# Antibody Fv designs against a thioredoxin-like fold protein

The target is a thioredoxin-like fold domain-containing protein from an Oscillospiraceae bacterium.

Target (residues written without a prefix): MKKLKVFILKNCPYCIRAIAYINELVKENSAYADIEVEYIDERKDSAIADKYDYFYVPSFYIEEKKVFEGAIDKDGVRKILDKFI

Starting Fv (chains H: and L:, each numbered sequentially): VH: EVQLQESGPSLVKPSQTLSLTCSVTGDSASDIDLSWIRKFPGNKLEYMGYIYVSGNTRYHPSLKSRISITRDTSKNQYYLQLNSVTTEDTATYYCASWDLDVWGAGTTVTVSS VL: DIVLTQSPATLSVTPGDSVSLSCRASQSVYKYLHWYQQKSHESPRLLIKYASELESGIPSRFSGSGSGTDFTLSINSVETEDFGMYFCQQAAARPPTFGGGTKLEIK

In silico complex, binder last:
């Protein structure tokens, strides 16, 4: 099953918001409920994060390919989740 | 309290490698996450990249192929290397704490033939 | 990335004048906007954190306001030591970005 990887920093405001948008969207639309989301903190999980080439957080990956990087709104997150349905 | 100071050449020829050192002094000097920032003529600031205490680095995409940030924990020194410079790399270079609370005084580097 | 646009580019005033400097973000940075002062040959000096929180040691004639996309740095009764460059920096998205600066100069 495809997973969504989201690279974050714990205290980054746009990262905090991206996580909230994912939670809201999953609650609003059951089509997203089966998406597996893995959050990777670039400082705490550095051994994993070092394998990925990004600069801005949040960064979104599907099957080892970056699909979005940087400040994102709820509509942007919805478009990413739509890739799984 | 932490203090930062940049050092290195003030003049570098095009196509050469720019190498700068940030010396860190004060309490807990070896325990900081450190950033490199540069200010171009005309006052534009660019966040070039950073290094965590763990040694992990992130680089601005426009610089990724040419930049290296490293550290020597035994000397409390951090290093910036920028390869294949052009006149567009002329700037004042700063090291700063990761959260930008503390900055070095800056060092001006001119890239000119 | 988030673009910060500062205006005016240059502001010429006489000491004693009160002034306002503008910073506009291309997308919301909420309250995560900081202001710096930079004088010639000096490092940037943090003045205001989180849009309105005055940093320790900064004179009370400096104040900040705004949220979202529109922010203002105000200097009440400019003193001769206040001339120099002023930058805004956003901290809502990582890594931070900076405005192009406003030069405060003597008339």
């Amino acid at each position: 099953m495809k997973k969504l990887k989201v690279f974050i920093l714990k205290n980054c405001p746009y990262c905090i918001r991206a996580i909230a948008y994912i939670n809201e969207l999953v609650k609003e639309n059951s089509a997203y409920a089966d998406i597996e989301v893995e959050y990777i903190d670039e400082r705490k999980d550095s051994a994993i994060a070092d394998k990925y080439d990004y600069f801005y957080v949040p960064s979104f990956y599907i099957e080892e390919k970056k699909v979005f990087e940087g400040a994102i709104d709820k509509d942007g997150v919805r478009k990413i989740l739509d890739k799984f349905i | 309290e932490v203090q930062l100071q940049e050092s290195g050449p003030s003049l570098v020829k095009p196509s050469q490698t720019l190498s700068l050192t940030c010396s860190v002094t004060g309490d807990s000097a070896s325990d900081i996450d450190l950033s490199w920032i540069r200010k171009f003529p005309g006052n534009k600031l660019e966040y070039m990249g950073y290094i965590y205490v763990s040694g992990n680095t992130r680089y601005h995409p426009s610089l990724k192929s040419r930049i290296s940030i490293t550290r020597d924990t035994s000397k409390n020194q951090y290093y910036l290397q920028l390869n294949s410079v052009t006149t567009e790399d002329t700037a004042t270079y700063y090291c700063a704490s990761w959260d930008l609370d503390v900055w070095g005084a800056g060092t001006t580097v001119t890239v000119s033939s | 990335d988030i673009v910060l646009t500062q205006s005016p580019a240059t502001l010429s005033v006489t000491p004693g004048d009160s002034v306002s400097l503008s910073c506009r973000a291309s997308q919301s940075v909420y309250k995560y906007l900081h202001w710096y002062q930079q004088k010639s040959h000096e490092s940037p000096r943090l003045l205001i954190k989180y849009a309105s929180e005055l940093e320790s040691g900064i004179p009370s004639r400096f104040s900040g306001s705004g949220s979202g996309t529109d922010f203002t740095l105000s200097i009440n009764s400019v003193e001769t030591e206040d001339f120099g460059m002023y930058f805004c920096q956003q901290a809502a998205a990582r890594p931070p970005t900076f405005g192009g600066g406003t030069k405060l100069e003597i008339k």

All structures and changes in binding described here are computed predictions, not measurements.

## CDR-H2 and neighboring loops

The first design pairs H:Y50F in CDR-H2 with L:Y30E in CDR-L1 and is predicted to bind about as well as the starting Fv, which remains the template. Without its hydroxyl, H:F50 loses the hydrogen bond to E42, and the contact with F55 also goes. L:E30 trades the tyrosine's packing against Y14 and R17, and its hydrogen bond to R17, for a salt bridge with that arginine. The mutations may offset each other, or both may matter little.

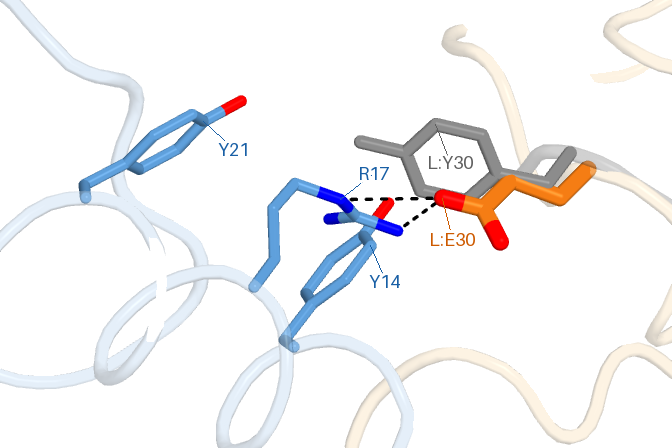
L:Y30E near Y14, R17 and Y21, with the old side chain gray, the new one orange and target residues blue. In every panel, a dashed line is a polar contact in that particular model; the description keeps to bonds found in a majority of the models.

H:R58I, in CDR-H2, is expected to hurt badly. The arginine hydrogen-bonds to the backbone of A49, Y52 and Y54, where a target helix gives way to a loop, and lies against Y54 and F55. Isoleucine touches E42 and F55 but has no side-chain donor, so the lost backbone bonds are the likely cost.

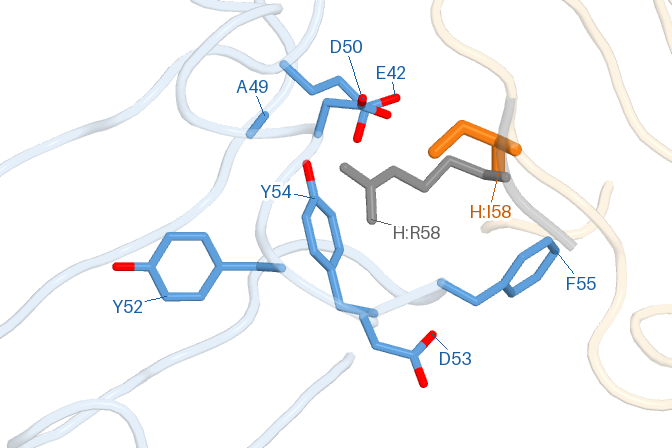
H:R58I with E42, A49, D50 and Y52 through F55.

Together, H:N56L in CDR-H2 and H:W98F in CDR-H3 come out ahead in the prediction, and this design becomes the template. H:L56 gives up the asparagine's hydrogen bond to the S46 backbone but spreads across E42, S46 and D50, while H:S54 gains a bond to S46. H:F98 keeps the tryptophan's contact with L9 and adds R43. Broader packing may explain the gain, though neither mutation can be credited alone.

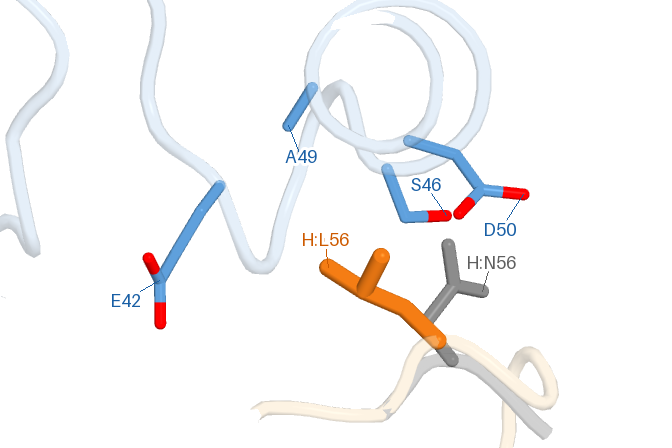
H:N56L beside E42, S46, A49 and D50.

With H:R58S, the Fv is far less likely to bind, by the model. No reliable placement emerges, so the new contacts are unknown. Serine is presumably too short to reach the backbone groups that arginine engages.

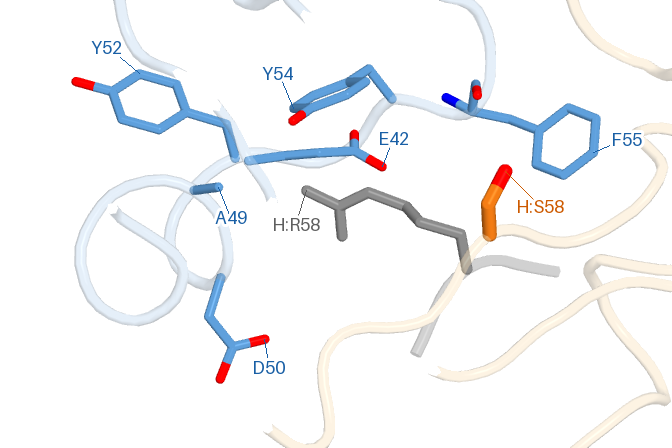
H:R58S laid onto the template's pose, with E42, A49, D50, Y52, Y54 and F55.

## CDR-L3 and the heavy-chain loops

L:A93L, in CDR-L3, is predicted to bind more tightly and joins the template. Alanine meets only Y14, whereas leucine also reaches A71, probably covering more of the nonpolar surface between them. Nearby, L:Q27 gains a hydrogen bond to Y14 and L:Y30 meets P13. On the heavy chain, H:D99 forms a salt bridge with R43, while H:H60 loses contact with F55.

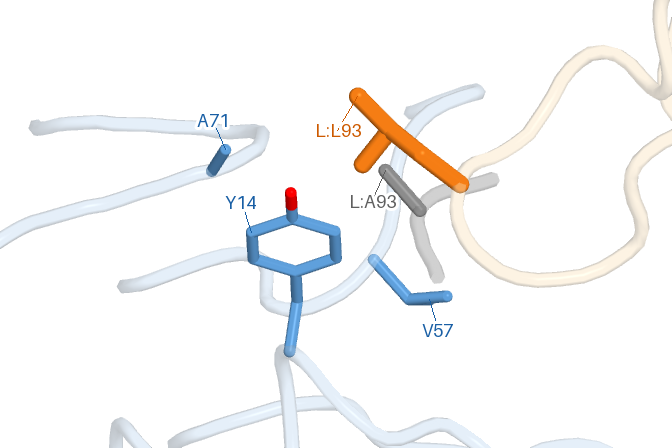
L:A93L with Y14, V57 and A71.

The CDR-H1 mutation H:D33Q comes out behind in the prediction. Aspartate forms a salt bridge with R43; glutamine still hydrogen-bonds to that arginine and rests against it, but carries no charge. A new salt bridge between H:R58 and E42 does not make up the difference, which suggests that R43 prefers an acidic partner here.

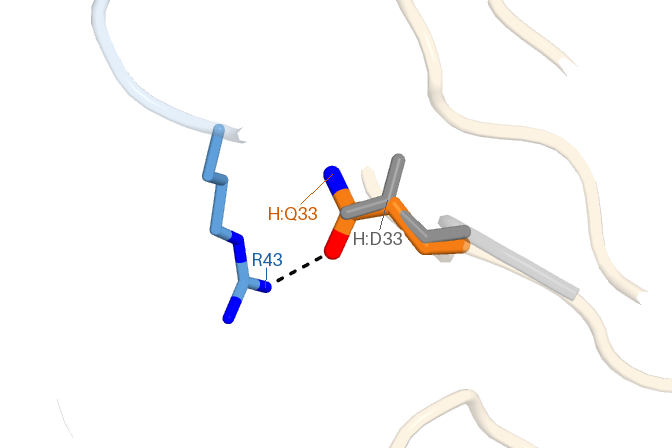
H:D33Q facing R43.

H:Y59H leaves predicted binding essentially unchanged and is not kept. This CDR-H2 position only grazes F55 with either ring, so there seems little to gain or lose.

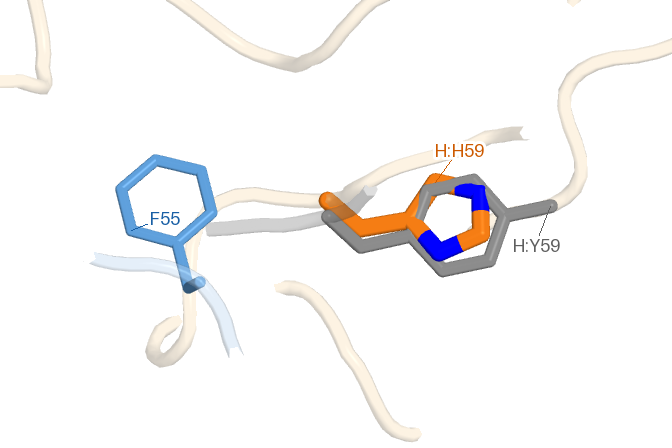
H:Y59H next to F55.

A design carrying H:R58N is predicted to bind much more weakly. Asparagine keeps a hydrogen bond to the Y54 backbone and contact with F55, but loses the bonds to A49 and Y52. Polarity alone appears insufficient without arginine's reach and broad guanidinium group.

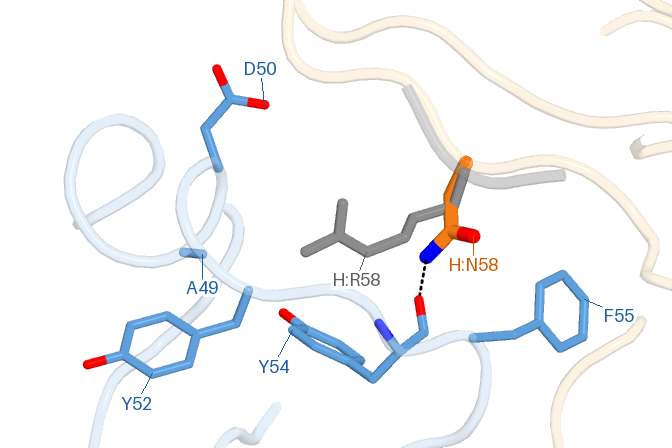
H:R58N with A49, D50, Y52, Y54 and F55.

Restoring two starting residues, through H:L56N and L:L93A, is expected to hurt considerably. H:N56 hydrogen-bonds to S46 and still touches D50, but loses the leucine's packing against S46 and A49, while L:A93 no longer reaches A71. The bond from H:S54 to S46 and the salt bridge from H:D99 to R43 also disappear. The result fits the earlier gain from L:L93 and suggests that H:L56 contributes too, although the paired change does not separate their shares.

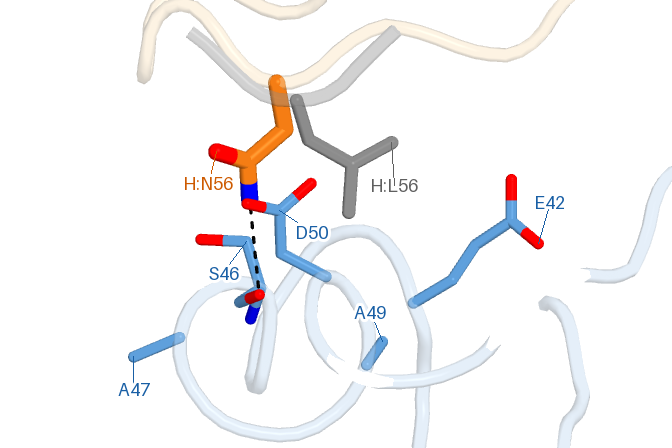
H:L56N among E42, S46, A47, A49 and D50.

## CDR-L3 and the F55 loop

L:P95V falls far behind the template in the prediction. Proline sits against F55, and valine touches both F55 and Y56, with L:A92 losing contact with P13. These small shifts do not explain so large a drop. One possibility is that proline's ring, which restricts the backbone, holds CDR-L3 in a shape that suits the target.

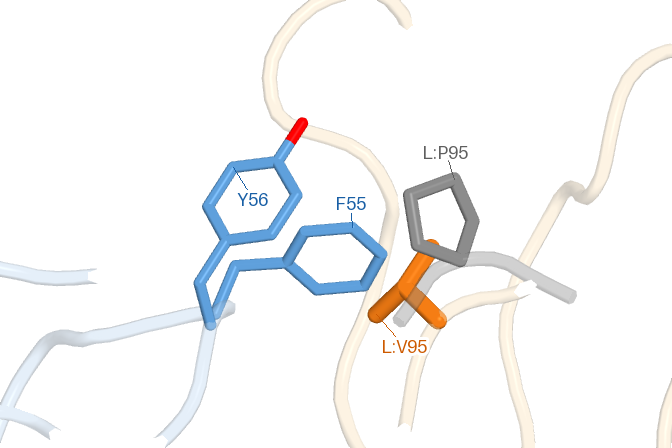
L:P95V against F55 and Y56.

Next door, L:R94Y makes binding less likely, by the model. In the template, this arginine forms a salt bridge with E42, hydrogen-bonds to the F55 backbone and lies against F55. Tyrosine instead nestles by L9, C12 and P13, with a main-chain hydrogen bond to V57. The salt bridge from H:D99 to R43 and the bond from L:Q27 to Y14 are lost as well. The new packing apparently cannot replace the polar interactions.

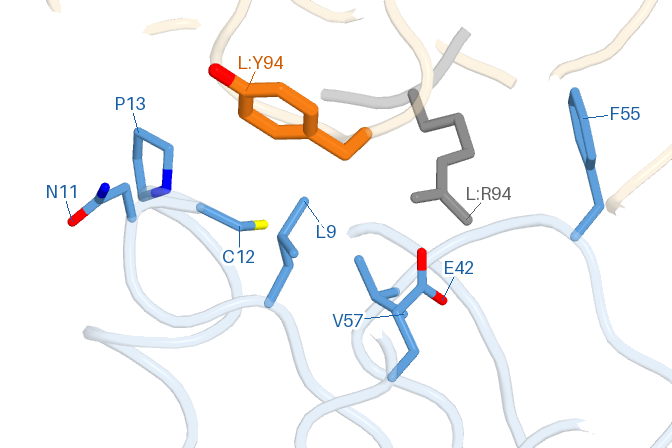
L:R94Y with L9, N11, C12, P13, E42, F55 and V57.

For L:P95I, the prediction is much weaker binding. The model cannot settle on a complex, so there are no new contacts to compare with proline's against F55. As with valine, a branched hydrophobic side chain is no substitute, consistent with a role for proline in shaping the loop.

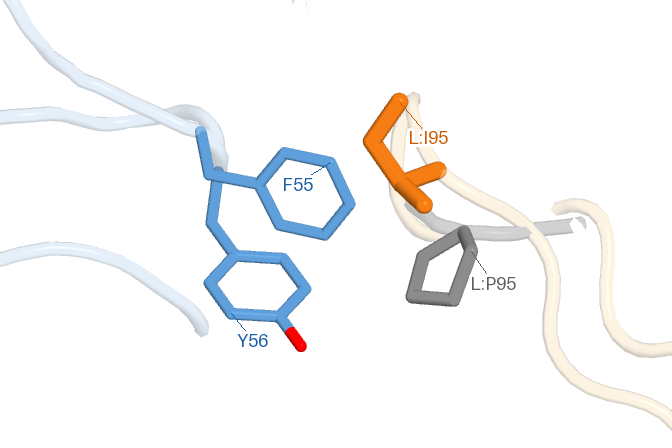
L:P95I near F55 and Y56.

## CDR-H2 and the surface from E42 to F55

H:R58E is expected to hurt severely. The Fv adopts a different pose, in which the glutamate only brushes I16 and the bonds to A49, Y52 and Y54 are gone. A carboxylate cannot donate hydrogen bonds to backbone carbonyls, and it would probably be repelled by the acidic E42 and D50 near the original site.

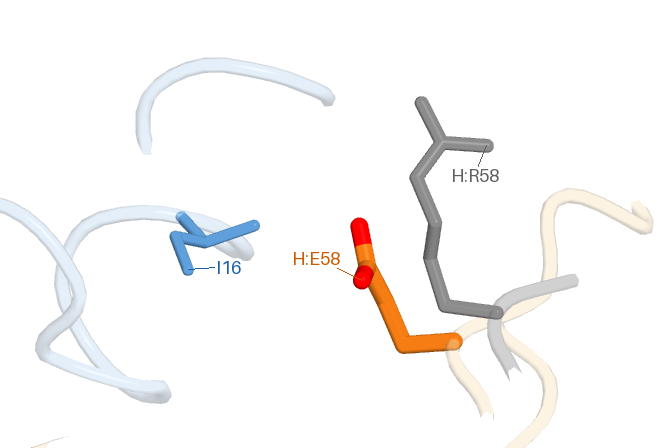
H:R58E near I16, with the template laid onto the new pose.

Combining H:R58I with L:Y32D in CDR-L1 also comes out far behind in the prediction. H:I58 retains only the contact with F55. L:Y32 lies against N11 and P13, whereas the smaller aspartate makes just a glancing contact with P13. Because H:R58I alone was already very costly in the starting Fv, the effect of L:Y32D cannot be judged.

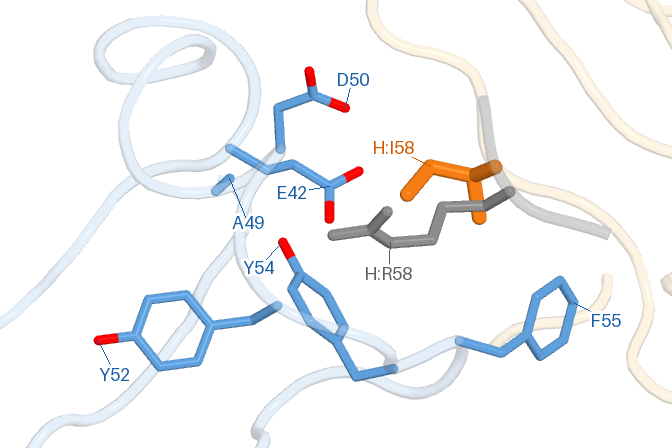
H:R58I with E42, A49, D50, Y52, Y54 and F55.

H:Y52S, in CDR-H2, is expected to help and is carried forward. The tyrosine hydrogen-bonds to E42 and rests against E42 and R43, while serine hardly reaches the target, skimming only S46. However, H:R58 gains a salt bridge with E42 and H:L56 regains contact with it, although H:D99 loses its salt bridge with R43. Removing the bulky ring may let these neighbors settle more favorably around E42.

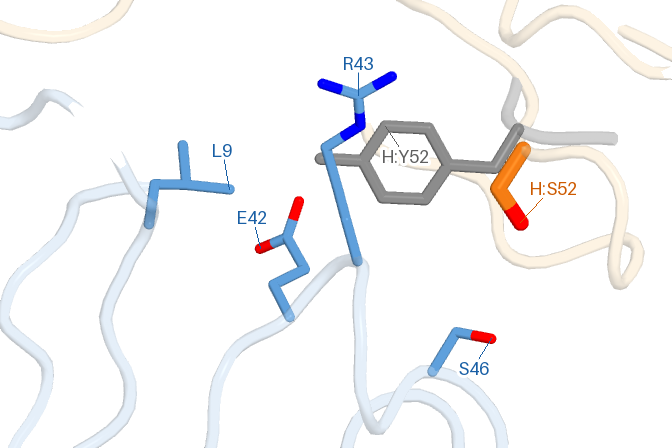
H:Y52S with L9, E42, R43 and S46.

## The complex and what the target favors

The best design carries H:Y52S, H:N56L, H:W98F and L:A93L. It is predicted to bind much more tightly than the starting Fv, and its interface is modelled with confidence.

Final Fv: VH: EVQLQESGPSLVKPSQTLSLTCSVTGDSASDIDLSWIRKFPGNKLEYMGYISVSGLTRYHPSLKSRISITRDTSKNQYYLQLNSVTTEDTATYYCASFDLDVWGAGTTVTVSS VL: DIVLTQSPATLSVTPGDSVSLSCRASQSVYKYLHWYQQKSHESPRLLIKYASELESGIPSRFSGSGSGTDFTLSINSVETEDFGMYFCQQAALRPPTFGGGTKLEIK

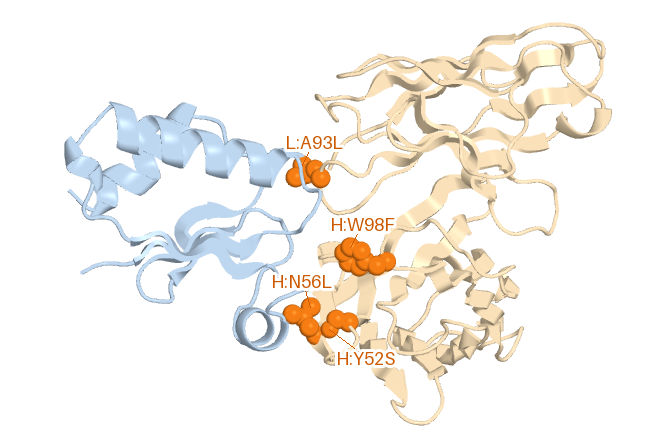
The whole final complex, with the target pale blue, the Fv pale orange and side chains that differ from the start as orange spheres.

Above all, the predictions favor arginine at H:58, a long, positively charged donor that reaches the backbone of A49, Y52 and Y54, and proline at L:95, against F55 and Y56. They also favor complementary charges at the adjacent E42 and R43: arginine at L:94 for the glutamate and aspartate at H:33 for the arginine.

Around these anchors, the predictions favor leucine at L:93 to span Y14 and A71, and a small serine over tyrosine at H:52. Leucine at H:56, over the S46 to D50 helix, and phenylalanine at H:98, by L9 and R43, belong to the best design, but their separate contributions are unresolved. H:59 tolerates histidine, and H:Y50F with L:Y30E is neutral as a pair.

The changes to avoid, by the model, are shorter, nonpolar or acidic residues at H:58, branched replacements for L:P95, and loss of charge at H:33 or L:94. Extra contacts are not enough in themselves: valine at L:95 touches more of the target yet comes out behind, while serine at H:52 touches less and comes out ahead.